Engineer: Here are the two sequences, each numbered sequentially from its first residue. The target is the twitching motility protein PilT, a bacterial protein, perhaps shown as a single domain.
Target: MNGNRYLLDTNAIIALLRGNQQVLQQLQTSEWLGISIISQLEFLSFSGLSENDREVFDQFLERVEVIGLDPSQGDLIELAIQLRQQSRLPLPDVIIAATAMHANAALITADQELQTIQALMVVAFVP
Starting nanobody: DVQLQASGGGSVQAGGSLRLSCVASQNIGGVNYLGWYRQVPGSQRERVALIIGNLYFYAGSVEGRFTISRDNAKNSIYLQMNNLKPEDSAVYYCRAIVDSDYWGQGTQVTVSS

Computed backbone of the complex, before any changes:
Amino acid sequence: MNGNRYLLDTNAIIALLRGNQQVLQQLQTSEWLGISIISQLEFLSFSGLSENDREVFDQFLERVEVIGLDPSQGDLIELAIQLRQQSRLPLPDVIIAATAMHANAALITADQELQTIQALMVVAFVP
Amino acid sequence: DVQLQASGGGSVQAGGSLRLSCVASQNIGGVNYLGWYRQVPGSQRERVALIIGNLYFYAGSVEGRFTISRDNAKNSIYLQMNNLKPEDSAVYYCRAIVDSDYWGQGTQVTVSS
Repeated sequence: MNGNRYLLDTNAIIALLRGNQQVLQQLQTSEWLGISIISQLEFLSFSGLSENDREVFDQFLERVEVIGLDPSQGDLIELAIQLRQQSRLPLPDVIIAATAMHANAALITADQELQTIQALMVVAFVP
Repeated sequence: DVQLQASGGGSVQAGGSLRLSCVASQNIGGVNYLGWYRQVPGSQRERVALIIGNLYFYAGSVEGRFTISRDNAKNSIYLQMNNLKPEDSAVYYCRAIVDSDYWGQGTQVTVSS
């Protein structure tokens, strides 16, 4: 993995914005930060989302790369298909994991099931 | 242990300015999470401004009017508040996450019309 490239899952974004020290430590050394479009959708669809949370998240989006799904991204789509076939992960988690692999980034996550994916670099945190 | 001492609050007319200060009892040069929050009685404490690493965040209601900054030589965090409005009246708390989560004691800001 070249440099310190991190992709944050939805809970890692929440943890960062609330001051989780483990996630903060990764930001100190990061050269690149990204999220999946799935995490943008998940964050913004929380029923308890406050206006302050949305405003801060919108500013966070200006500072990170948001990676979507595009039919021209055949490699990303194939990674997601393989992960879906090889695991019992929900589809959102599959897309997030495949996005991290495609972006050559470590996934920052609290999800222990994602830590079992052999080809995925994971940086774990405790929420 | 870190102690945060907030000051600089007061009474001001709408349109005025105040600068809040928060002095830490130890070096904050390596601290990557610093913030100002505010609270009115009966409401939840809300985020006003944050520094997370090299990223700066502001509540929409204060964007363009307030500026958070730090001076590591003075172990201080500041909130410059310009064009103050009555709805900015609150107790303002500084926060720093060092080895754990630390909060200042608060400083009252009162803005009259």
Where does the nanobody sit?

Analyst: In the model, mainly on two helical stretches of the target, around Leu16–Leu24 and Asn52–Arg63. The binder's Tyr33, in CDR1, uses its side chain to hydrogen-bond the backbone of target Leu17. Framework Arg47 forms a salt bridge with target Asp53. In CDR2, Ile52 covers target Leu16 and Leu17, Leu55 lies against Arg63, and Phe57 rests on Val56, Gln59 and Phe60. In CDR3, Ile97 contacts Gly19 and Gln21. Structures and outcomes alike are computed, not measured: each effect comes from comparing how a structure prediction model scores the interface with and without the change.

Engineer: The first round makes two CDR2 changes, Tyr56→Phe + Tyr58→Val. What happens?

Analyst: The predicted effect is negative, so the incumbent stays as it was. Residue 56 only grazes target Gln59 and Arg63 before and after, and residue 58 keeps its backbone hydrogen bond to Gln59. These contacts don't explain the drop.

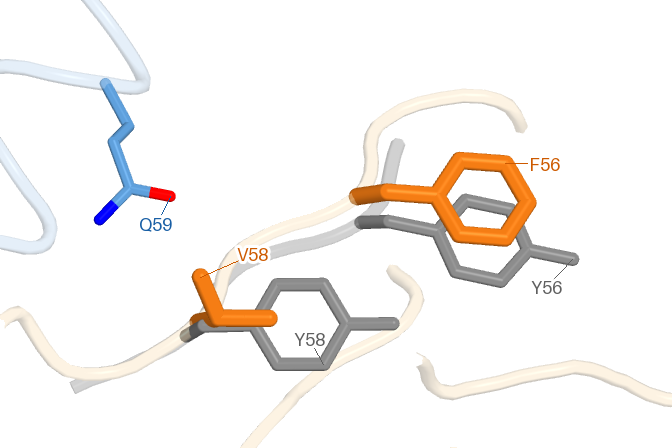
Close-up of Tyr56→Phe + Tyr58→Val, with old side chains gray, new ones orange and target Gln59 blue. In every panel, a dashed line is a polar contact in that particular model; the text counts only contacts that most of the models share.

Engineer: Next, also in CDR2: Leu55→Arg + Tyr58→Thr?

Analyst: This pair is strongly disfavored by the calculation and is dropped. Leu55 had rested on target Arg63, and Tyr58 had held Gln59 through its backbone; with both changed, the model finds no placement it trusts. Putting a positive charge near Arg63 plausibly causes repulsion, though Thr58 may share the blame.

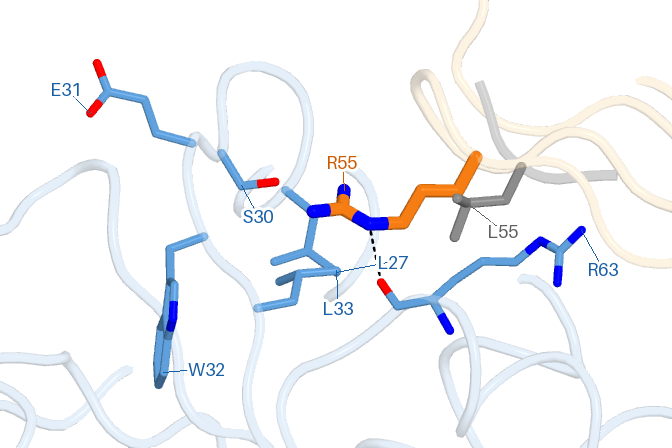
Close-up of Leu55→Arg, with target Leu27, Ser30, Glu31, Trp32, Leu33 and Arg63 drawn.

Engineer: Moving to CDR3, what does Asp99→Ala do?

Analyst: It is predicted to improve binding, and Ala99 joins the incumbent. Asp99's backbone hydrogen bond to target Gln21 gives way to a light touch, and Tyr33 loses its contact with Arg18. Meanwhile, the side chain of Arg47 gains a hydrogen bond to the backbone of Leu17, plus contacts with Leu17 and Val56. Those gains probably outweigh the losses.

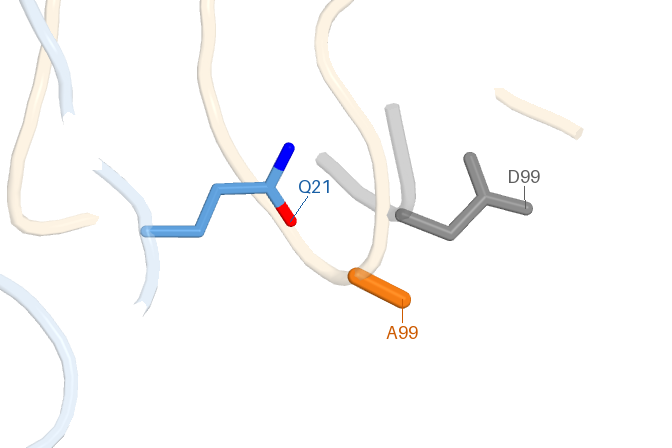
Close-up of Asp99→Ala, with target Gln21 drawn.

Engineer: With Ala99 in place, what about Tyr58→Ala alone?

Analyst: Much inferior by the score, so Tyr58 stays. The backbone hydrogen bond to target Gln59 survives, and Ala99 gains one to Gln21. But Arg47 loses its hydrogen bond to Leu17's backbone and its packing against Leu17 and Asn52. That loss is a likely reason, as an inference.

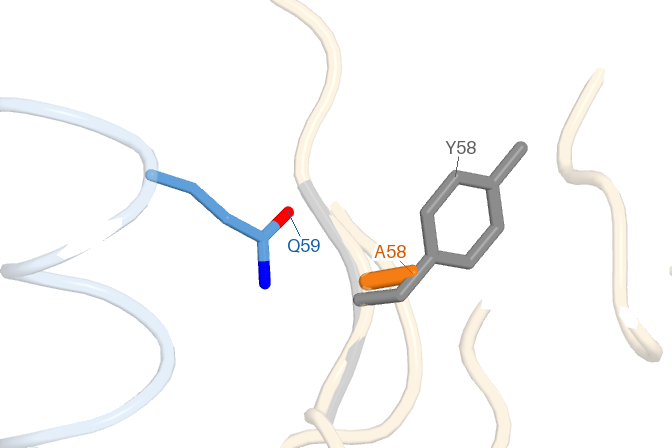
Close-up of Tyr58→Ala, with target Gln59 drawn.

Engineer: The next round spans two loops: Phe57→Leu in CDR2 + Val98→Gly in CDR3?

Analyst: The calculation favors the pair, and both changes enter the incumbent. Leu57 gives up Phe57's contact with target Leu17 but still covers Val56, Gln59 and Phe60, while residue 98 goes from no steady contact to grazing Gln21. Elsewhere, Tyr56 gains a backbone hydrogen bond to Arg63, Glu46 reaches Asn52, and Tyr58 loses its bond to Gln59. A smaller greasy side chain seems sufficient at 57, but the gain can't be divided between the two changes.

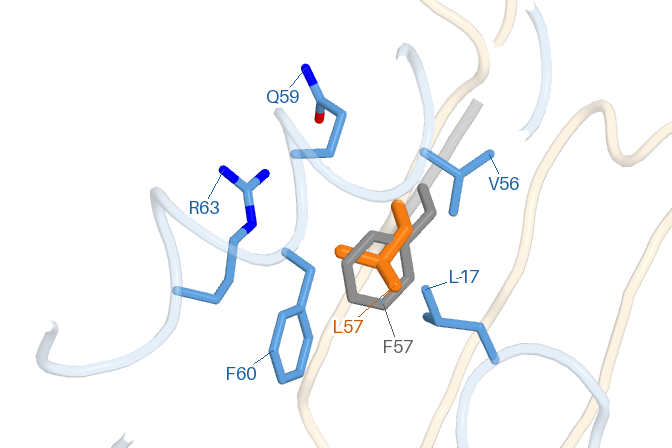
Close-up of Phe57→Leu, with target Leu17, Val56, Gln59, Phe60 and Arg63 drawn.

Engineer: And Tyr56→Glu + Gly98→Leu?

Analyst: This round is expected to reduce affinity, and neither change is kept. Glu56 retains the backbone hydrogen bond to target Arg63, and Leu98 touches Gln21 as lightly as Gly98 did. The contacts leave the decline unexplained.

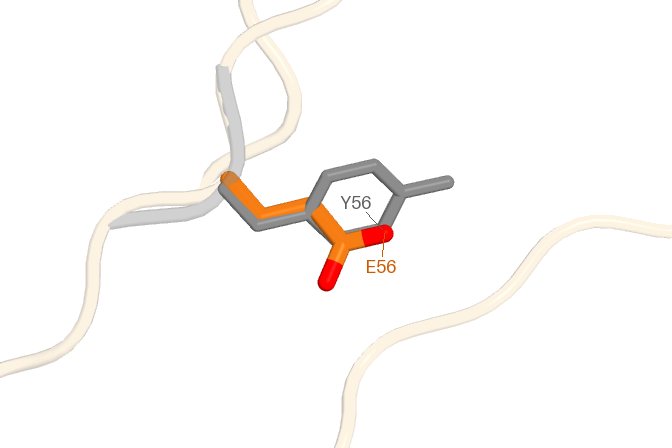
Close-up of Tyr56→Glu, with no target residue near enough to be drawn.

Engineer: Two larger aromatics next: Leu55→Tyr in CDR2 + Ile97→Phe in CDR3?

Analyst: Binding is predicted to be severely impaired, so both revert. In the incumbent, Leu55 lies on target Phe60 and Arg63, and Ile97 on Gly19, Gln21 and Leu24. The model can't place the double variant reliably. Added bulk may be the problem, but the pair doesn't show at which position.

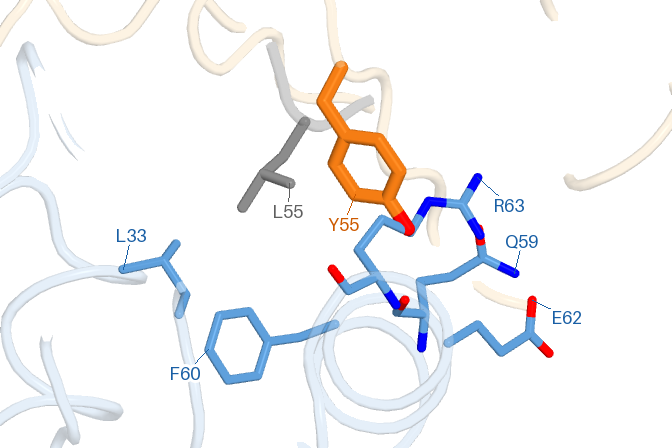
Close-up of Leu55→Tyr, the variant laid onto the earlier design's pose, with target Leu33, Gln59, Phe60, Glu62 and Arg63 drawn.

Engineer: Staying in CDR3, how does Ile97→Leu + Asp101→Pro fare?

Analyst: The predicted effect is strongly negative, and the incumbent is unchanged. Ile97 had its contacts with target Gly19, Gln21 and Leu24, while Asp101 merely brushed Gln21. No dependable pose remains to compare, so the cause and each change's share stay open.

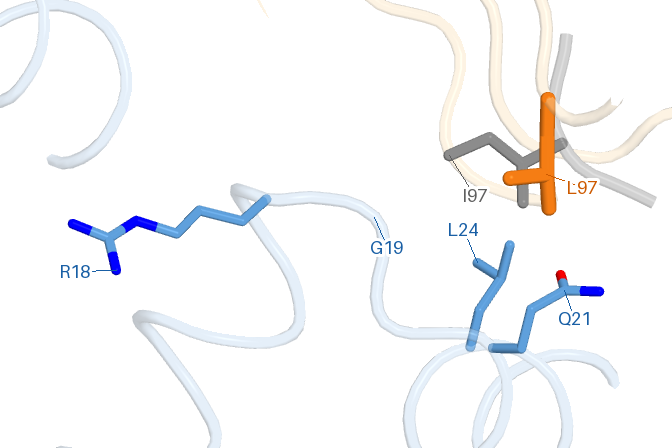
Close-up of Ile97→Leu, with target Arg18, Gly19, Gln21 and Leu24 drawn.

Engineer: What about a single CDR1 change, Tyr33→Ile?

Analyst: Far inferior by the score; Tyr33 remains. Its side chain hydrogen-bonds the backbone of target Leu17 and contacts Arg18, Gly19 and Leu24. Isoleucine is greasy but has no polar group to replace that hydrogen bond, a probable reason the predicted placement falls apart.

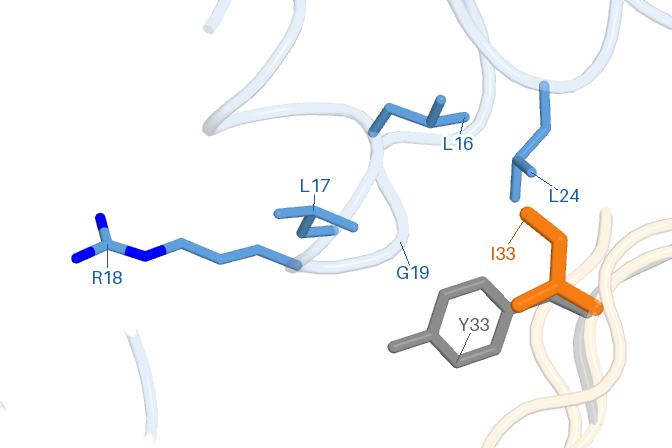
Close-up of Tyr33→Ile, the variant laid onto the earlier design's pose, with target Leu16, Leu17, Arg18, Gly19 and Leu24 drawn.

Engineer: Back to CDR2 with Asn54→Phe + Tyr58→Ala?

Analyst: Together they are expected to enhance affinity, and both are carried forward. Asn54 had no steady partner; Phe54 covers target Ser30, Glu31 and Leu33. Ala58 keeps only a faint touch on Gln59. Leu55 also reaches Leu33, and Leu57 reaches Arg63, though Glu63 of the binder loses a hydrogen bond to Gln59. The new aromatic surface probably helps. Ala58 did badly alone in an earlier background, so its acceptability appears to depend on context.

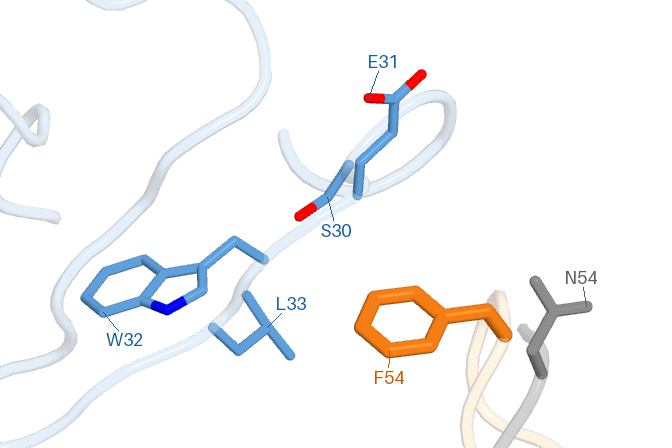
Close-up of Asn54→Phe, with target Ser30, Glu31, Trp32 and Leu33 drawn.

Engineer: Now Tyr56→Glu by itself?

Analyst: The score is essentially level, so the incumbent keeps Tyr56. Either residue makes the same backbone hydrogen bond to target Arg63, which may be why the side chain matters little here. That hints that Leu98 contributed to the earlier decline, though the background has since changed.

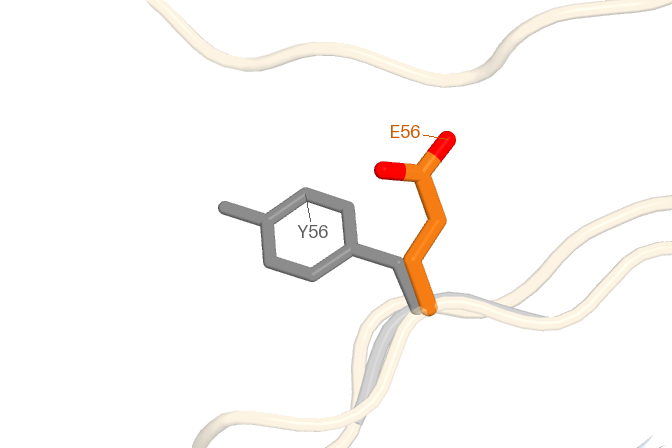
Close-up of Tyr56→Glu in the newer background, with no target residue near enough to be drawn.

Engineer: How about Tyr33→His in CDR1 + Asp101→Asn in CDR3?

Analyst: Heavily disfavored by the calculation, so neither is adopted. Tyr33 was bonded to target Leu17's backbone and resting on Gly19 and Leu24; Asp101 only skimmed Gln21. The variant has no trustworthy pose. Histidine's smaller ring may not fill tyrosine's place, but Asn101 can't be excluded as a contributor.

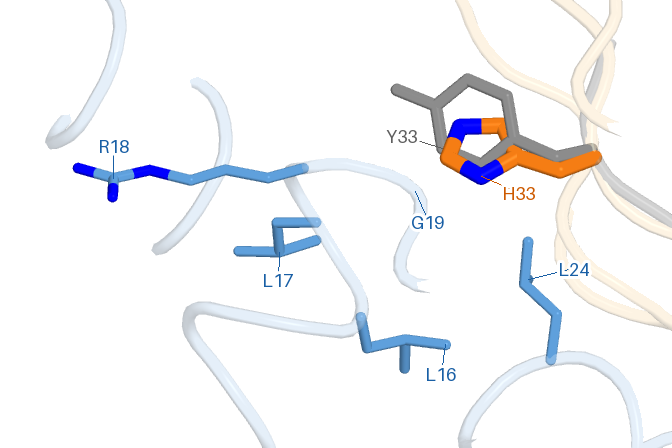
Close-up of Tyr33→His, the variant laid onto the earlier design's pose, with target Leu16, Leu17, Arg18, Gly19 and Leu24 drawn.

Engineer: And Phe54→Asn + Leu55→Tyr, neighbors in CDR2?

Analyst: No real difference is predicted, and the incumbent retains Phe54 and Leu55. Asn54 abandons target Ser30, Glu31 and Leu33. Tyr55 keeps Leu33 and swaps Phe60 for Arg63 and Val64. The larger aromatic at 55 may compensate for the one lost at 54.

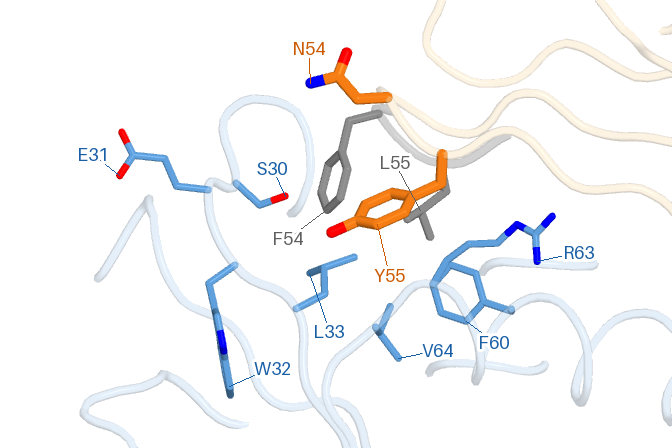
Close-up of Phe54→Asn + Leu55→Tyr, with target Ser30, Glu31, Trp32, Leu33, Phe60, Arg63 and Val64 drawn.

Engineer: What does Gly53→Leu in CDR2 + Ala99→Ser in CDR3 give?

Analyst: A superior design by the score, and the incumbent takes on both. Gly53 had no steady contact, whereas Leu53 lies against target Leu27. Ser99 only grazes Gln21, losing Ala99's backbone hydrogen bond, and Leu55 lets go of Leu33. Greasy contact between Leu53 and Leu27 is a reasonable explanation, but Ser99's share is unknown.

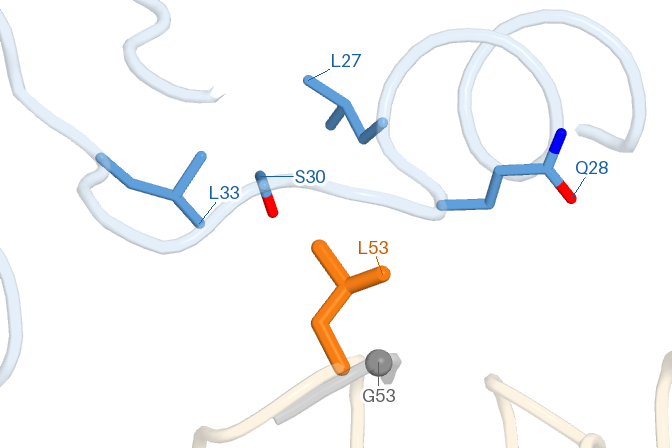
Close-up of Gly53→Leu, with target Leu27, Gln28, Ser30 and Leu33 drawn.

Engineer: Then Leu53→Phe + Leu57→Gly?

Analyst: Predicted binding is greatly impaired, and both leucines stay. Phe53 finds no steady partner, although Phe54 now touches target Leu27. Gly57 merely brushes Gln59, where Leu57 had covered Phe60 and Arg63. Glycine has no side chain to bury there, a likely factor, but the round doesn't separate the two changes.

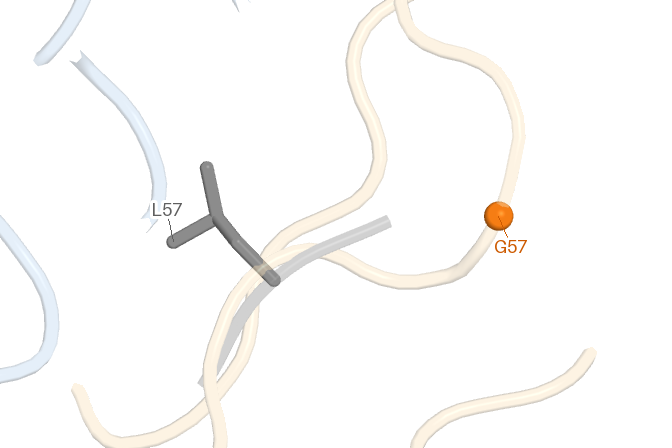
Close-up of Leu57→Gly, the old binder laid onto the new pose, with no target residue near enough to be drawn.

Engineer: What about Gly98→His + Asp101→Ser in CDR3?

Analyst: The two designs are practically tied, so the incumbent is retained. Before and after, both positions only skim target Gln21, which fits the flat result.

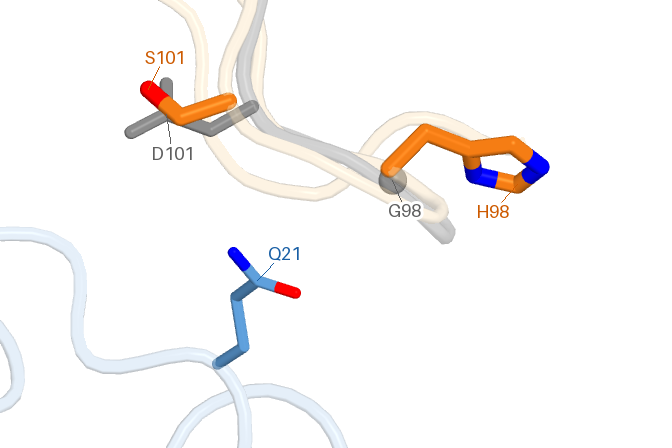
Close-up of Gly98→His + Asp101→Ser, with target Gln21 drawn.

Engineer: Which design stands as the overall best?

Analyst: The one formed in the Gly53→Leu + Ala99→Ser round. Relative to the start, it carries Leu53, Phe54, Leu57, Ala58, Gly98 and Ser99, and its predicted improvement is large. Whether it binds in reality is unknown.
Best design: DVQLQASGGGSVQAGGSLRLSCVASQNIGGVNYLGWYRQVPGSQRERVALIILFLYLAAGSVEGRFTISRDNAKNSIYLQMNNLKPEDSAVYYCRAIGSSDYWGQGTQVTVSS

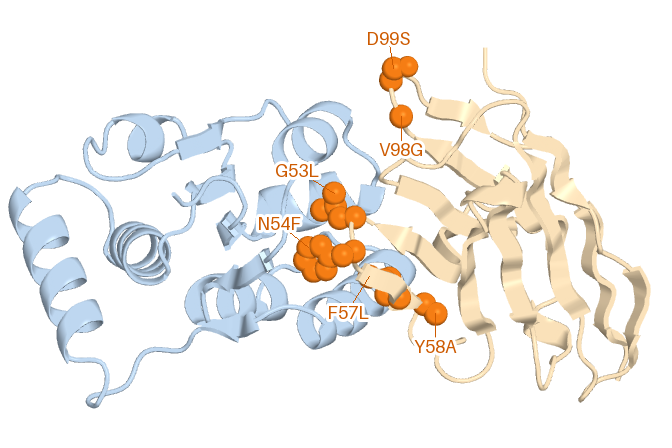
The whole final complex, target pale blue and binder pale orange, with side chains that differ from the start as orange spheres.

Engineer: So what does this target want from a binder?

Analyst: The predictions favor tyrosine at 33, bonded to the backbone of target Leu17; isoleucine alone fails there, and histidine fails in a pair. They favor keeping Arg47, which reaches Leu17's backbone, Asn52 and Asp53, though it was never varied itself. CDR2 should present greasy side chains: Leu53 toward target Leu27, Phe54 over Ser30 to Leu33, and Leu57 on Phe60 and Arg63. Position 55 suits leucine and may accept tyrosine, but arginine near Arg63 looks risky.

In CDR3, isoleucine at 97 is the safest choice, since both replacements failed, though always alongside another change. Small, uncharged residues suit 99, and glycine works at 98. The side chain at 56 seems to matter little, at least between tyrosine and glutamate, while alanine at 58 depends on its surroundings. Above all, avoid stripping greasy cover from Phe60 or losing Tyr33's hydrogen bond. Lessons drawn from paired changes remain tentative.